User: The target is the ubiquitin-like-conjugating enzyme ATG10 from Bdelloidea, possibly a single domain of it: MAFTLDEFHQCIIDLYEQSKKIHDRWQLIETTKGSYLIYSLIDNNCLKYEFHVVFSESYSVPVLYFNISHLDGSLLSLDDIWKLFIHKKNSNMYETITQQEHPILHRPFFILHPCHTENLLKKVAEQSIKKRFLFWLSIYGQSIGLPLSVKYAMD

The starting design is a 71-residue minibinder: SHKKDMKKYKKNLKKFKKQYKENKSKLSKDIKAMIEFVIELIEIILKYFFKEYEFALAPLLKQLQKYFKQL

Where does it sit?

Model: Its second helix lies across a mostly helical surface of ATG10. Binder residues M34, F37, L41 and I44 cover a hydrophobic stretch that includes the target's V124, L134, F135, I139 and V150, while K29 and E40 form salt bridges with D155 and K131. Throughout, positions up to 71 are the binder's, and those from 88 upward are the target's. Every structure and outcome here is computed, not measured.

User: What does F55M do?

Model: It is predicted to bind worse than the starting design. F55 rests against the target's Q142 and S143, whereas the flexible methionine turns toward K88 and Y94. Losing the ring's contacts may matter, though new ones appear elsewhere.

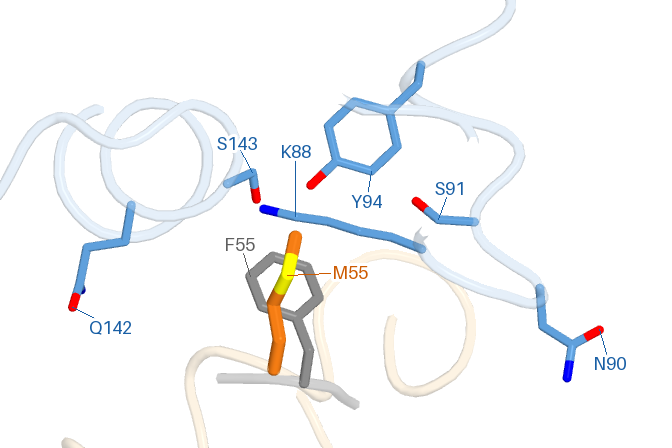
F55M near target K88, Y94, Q142 and S143, with the old side chain gray, the new one orange and target residues blue. Here and below, any dashes link polar atoms that lie close in one sampled model; the text counts only contacts that most of the models share.

User: And A33F with F55L?

Model: This variant is predicted to bind far worse. F33 presses against A153, which alanine only grazes, and L55 leaves Q142 and S143 for K88. Binder L41 also loses S138. Either mutation could be responsible.

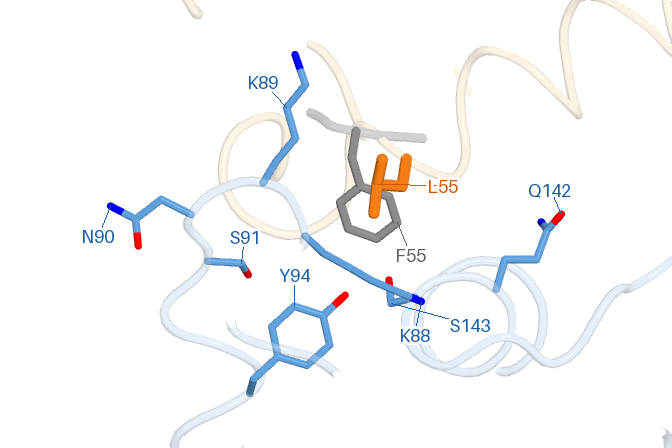
F55L with target K88, Q142 and S143.

User: How about Y48A with A56G?

Model: Predicted binding stays about the same, so the starting design remains the running best. A48 still reaches K123, suggesting that the tyrosine ring is dispensable. G56, lacking a side chain, keeps only a faint contact with Q142.

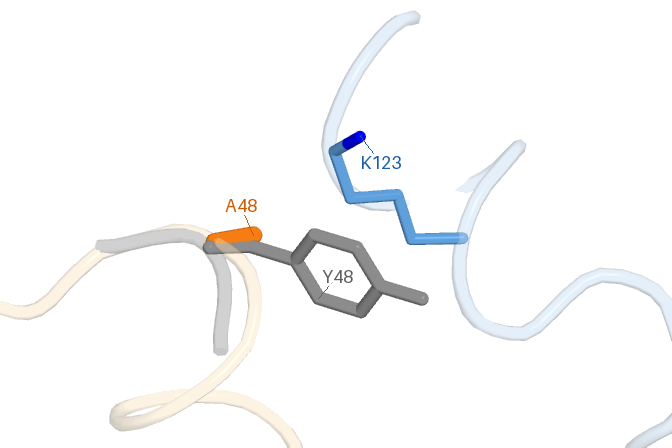
Y48A beside target K123.

User: What about V38L?

Model: It is predicted to bind better and becomes the running best. Both side chains touch the target's V150. Leucine's longer reach may fit that hydrophobic neighbor more snugly, and it generally suits a helix better than valine, but the contacts alone don't settle the reason.

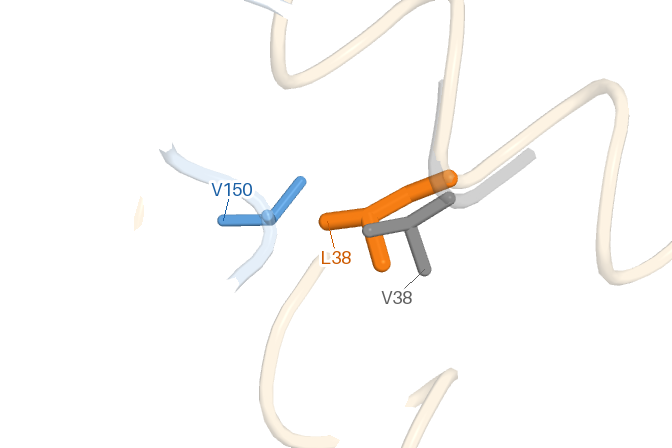
V38L beside target V150.

User: With L38 in place, what do I44E and F55L do?

Model: Together they are predicted to bind far worse. I44 lies against V124 and F135, and glutamate keeps only V124. L55 just brushes the loop around N90, giving up Q142. A charge in a hydrophobic patch is a plausible cost, though this pair doesn't isolate it.

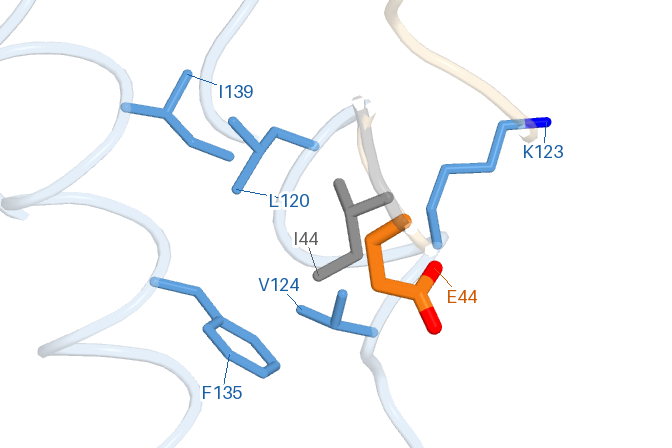
I44E with target V124 and F135.

User: Suppose M34W and L38W go in together.

Model: The prediction is far worse binding, with a shifted pose. W34 trades V150, K151 and M154 for L134 and A153, while W38 leaves V150 and hardly reaches S138. The K29 salt bridge breaks too. Two indole rings may be too bulky here.

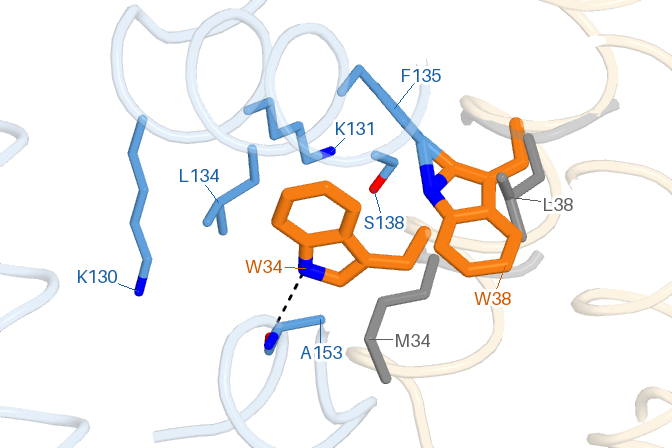
M34W and L38W near target L134, S138 and A153, with the old binder laid onto the new pose.

User: What happens with M34R and F55Y?

Model: That pair is predicted to bind far worse. R34 keeps V150 and K151, but both it and binder D30 lose M154. Y55 moves from N90 and Q142 to K88. Arginine's charge may sit poorly beside V150 and the positive K151, though the tyrosine could contribute.

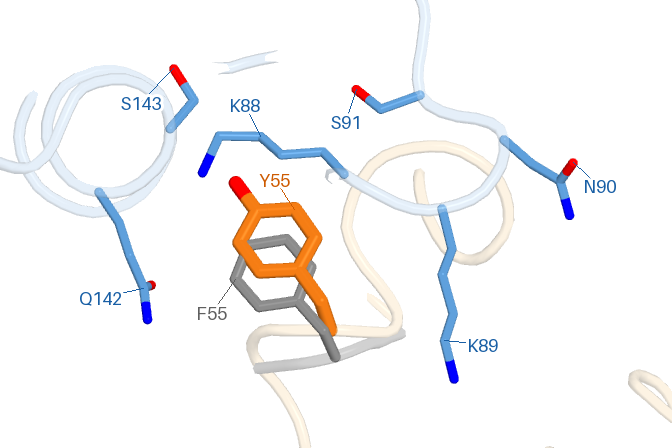
F55Y with target K88, N90 and Q142.

User: And K29D with F37V?

Model: Predicted binding is far worse, and the pose moves. Aspartate cannot replace lysine's salt bridge with the negative D155. The smaller V37 keeps F135 and meets Q127 but loses L134 and A153, while binder M34 comes off V150 and K151. The ring may help hold the helix in position.

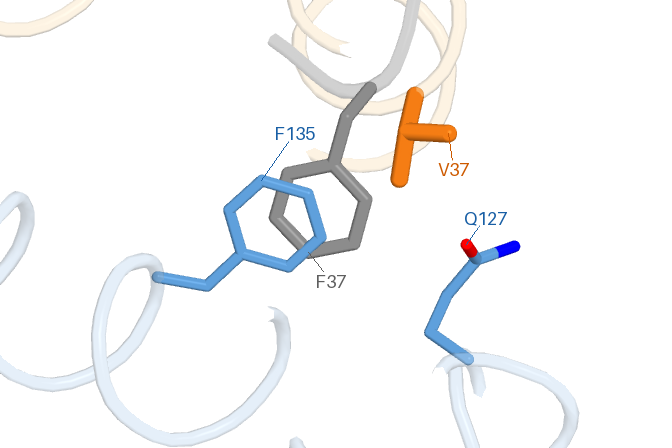
F37V with target Q127 and F135, the old binder laid onto the new pose.

User: What about K29A with F55V?

Model: It is predicted to bind about as well as the running best. Neither new residue keeps a steady target contact, so the D155 salt bridge and F55's contacts with N90 and Q142 look expendable in this design. That points toward F37V in the previous variant, although aspartate at 29 might also repel D155.

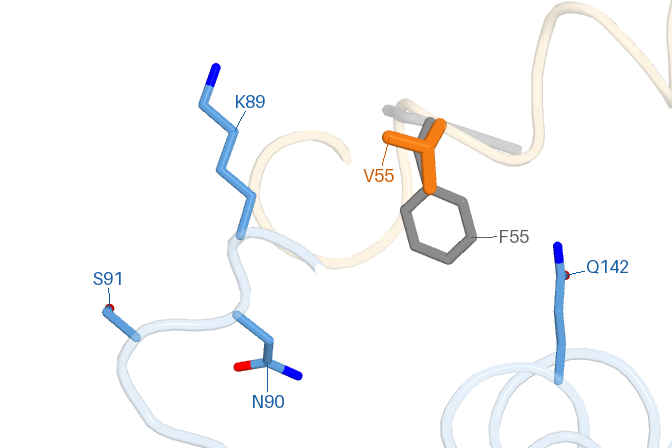
F55V with target N90 and Q142.

User: How do Y53I and F55S fare?

Model: They leave predicted binding essentially unchanged. I53 preserves tyrosine's contacts with I139 and S143 and adds Q142, while S55 only skims K88. Binder F49 picks up M93 and I139. A nonaromatic hydrophobic residue seems acceptable at 53.

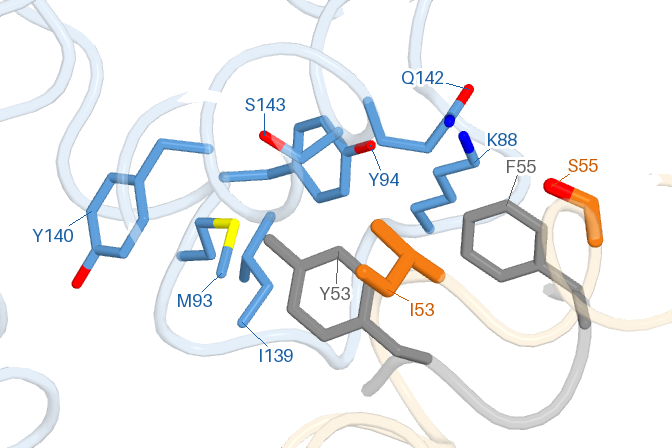
Y53I and F55S with target K88, I139, Q142 and S143.

User: What does F55D do alone?

Model: It makes no real difference to predicted binding. Aspartate gives up N90 and Q142 and sits loosely near K88 and K89, without a salt bridge. Position 55 appears peripheral in this design, so the earlier cost of methionine in the starting design has no simple explanation.

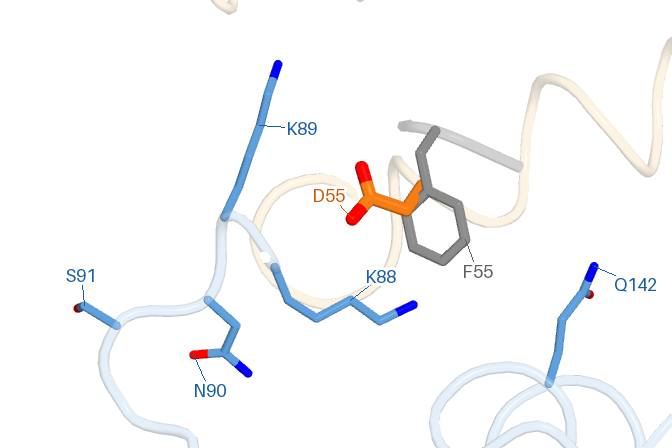
F55D with target K88, K89, N90 and Q142.

User: And M34K with F37I?

Model: This variant is predicted to bind far worse, and no reliable pose emerges, so its contacts are unknown. It removes both the methionine against V150, K151 and M154 and the ring against L134, F135 and A153. Their individual costs cannot be separated.

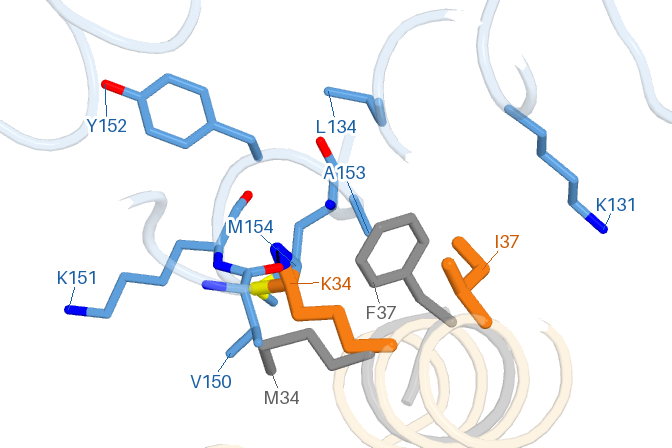
M34K and F37I with target L134, V150, K151, A153 and M154.

User: What about Y53F with L60Y?

Model: The pair is predicted to bind better, making it the running best. F53 sheds the hydroxyl, keeps I139 and S143, and adds Y140. Y60 hydrogen-bonds to Q142, where leucine has no steady contact. Binder I44 also gains I139. The more hydrophobic ring and the new polar link could each help.

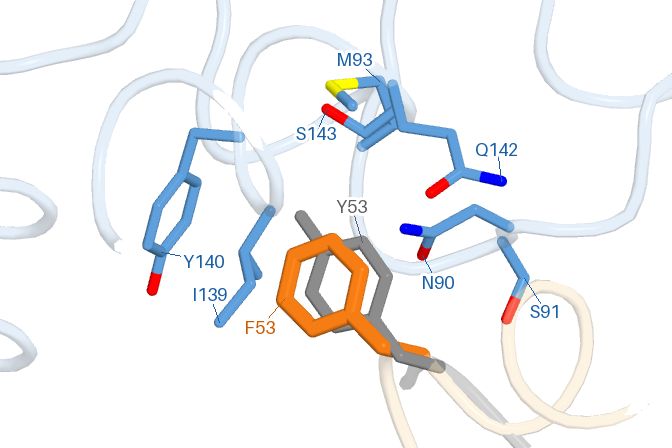
Y53F with target I139, Y140 and S143.

User: On that background, how do M34Q and F49Y do?

Model: They are predicted to bind worse. Q34 touches the same residues as methionine, V150, K151 and M154, but is more polar. Y49 loses phenylalanine's contacts with L120 and K123, and binder I45 loses I139. Added polarity at either hydrophobic site could explain the drop.

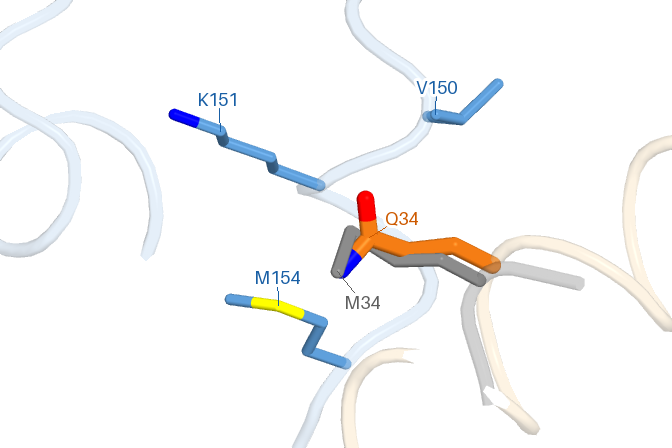
M34Q with target V150, K151 and M154.

User: What comes of A56L and Y67L?

Model: This variant is predicted to bind better and takes over as the running best. Where alanine scarcely reaches Q142, L56 settles against both Q142 and I139. L67 gives up tyrosine's marginal contact with V150, and binder I44 and F55 lose I139 and Q142, respectively. Filling space at 56 is the likelier benefit, but it isn't tested alone.

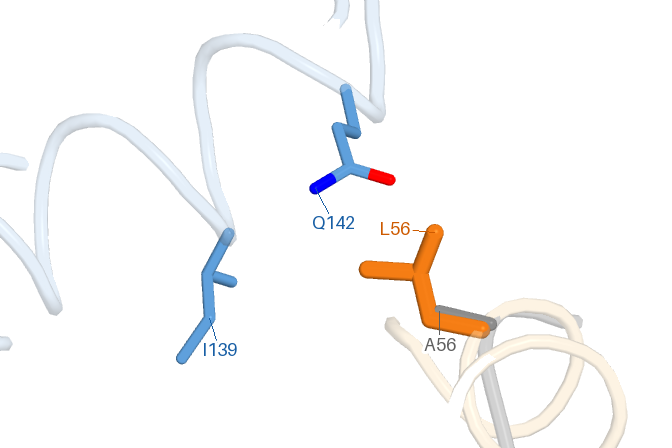
A56L with target I139 and Q142.

User: And E40Q with F55W?

Model: Predicted binding holds about level. Q40 replaces the K131 salt bridge with a hydrogen bond and stays against F135, so the charge seems optional. W55 keeps S143 and adds K88, while binder Y60 loses Q142.

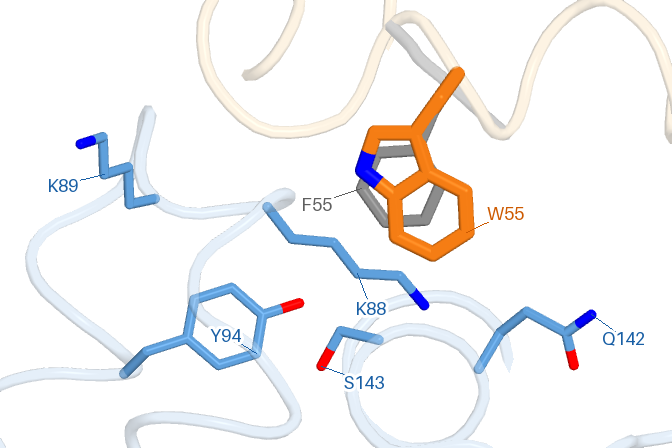
F55W with target K88, Q142 and S143.

User: How about A33M with F55V?

Model: The two are predicted to bind much like the running best. M33 extends to M154 and D155, where alanine makes only glancing contact with A153 and M154. V55 swaps S143 for K89. Extra contact along these edges brings no evident net gain.

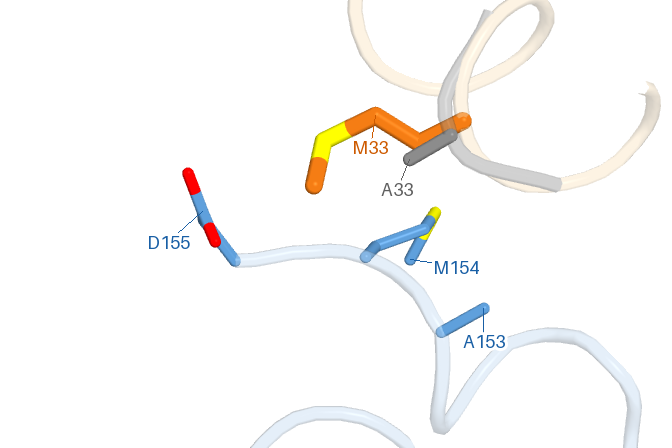
A33M with target A153, M154 and D155.

User: What do D30F and I45L do?

Model: There is little change in predicted binding. F30 meets M154 as aspartate does, and L45 preserves isoleucine's hydrophobic contact with I139. Binder F49 gains I139, perhaps offsetting the loss of K29's salt bridge and Y60's contacts with Q142.

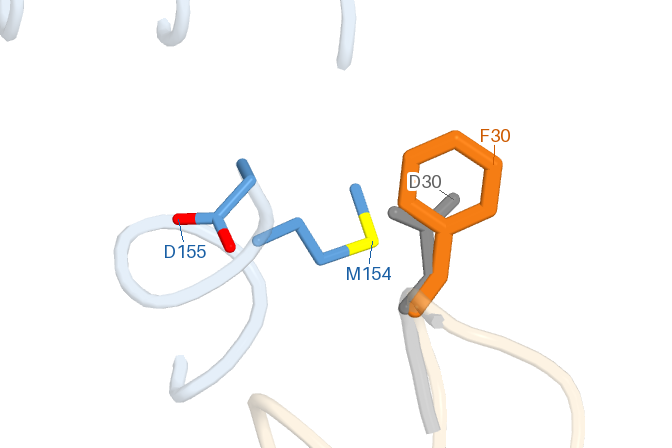
D30F with target M154 and D155.

User: And Y48N with Y60N?

Model: This variant is predicted to bind about the same. N48 still touches K123. N60 keeps the hydrogen bond to Q142, but loses tyrosine's ring contact there and its bond to the S138 backbone. Neither ring seems essential.

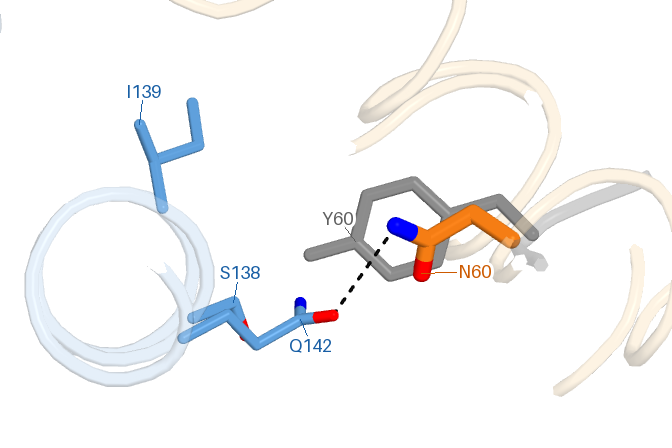
Y60N with target S138 and Q142.

User: Which design is best overall?

Model: The one carrying V38L, Y53F, A56L, L60Y and Y67L. It is predicted to bind far better than the start, with a confidently modelled interface: SHKKDMKKYKKNLKKFKKQYKENKSKLSKDIKAMIEFLIELIEIILKYFFKEFEFLLAPYLKQLQKLFKQL

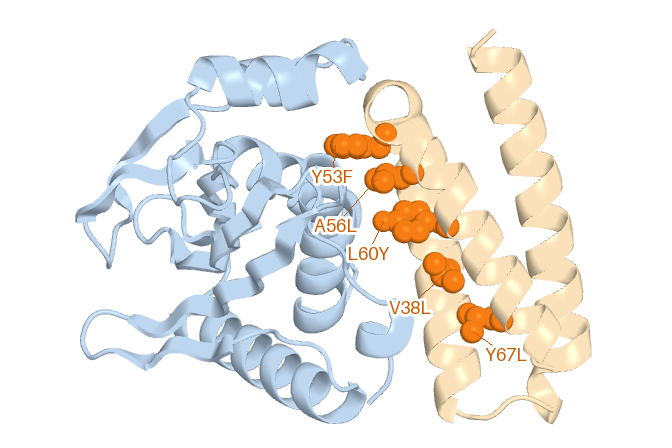
The final complex, with the target pale blue, the binder pale orange and side chains that differ from the start as orange spheres.

User: What does this target want from a binder?

Model: The predictions favor a helix with a continuous hydrophobic face. At one end, that means M34 and L38 against the target's V150, and F37 against L134, F135 and A153. In the middle, L41, I44 and an aliphatic residue at 45 cover F135, V124 and I139, though L41 is never varied. Farther along, they favor F49 against L120, and F53 and L56 around I139, with a hydrogen-bonding residue at 60 facing Q142. Most of this evidence comes from paired mutations.

The edges are more forgiving: position 48 accepts smaller residues, 55 tolerates several kinds once L38 is present, and neither salt bridge appears necessary. The predictions argue against charge or polarity at 34 and 44, tyrosine at 49, a smaller side chain at 37, and tryptophans at 34 and 38 together.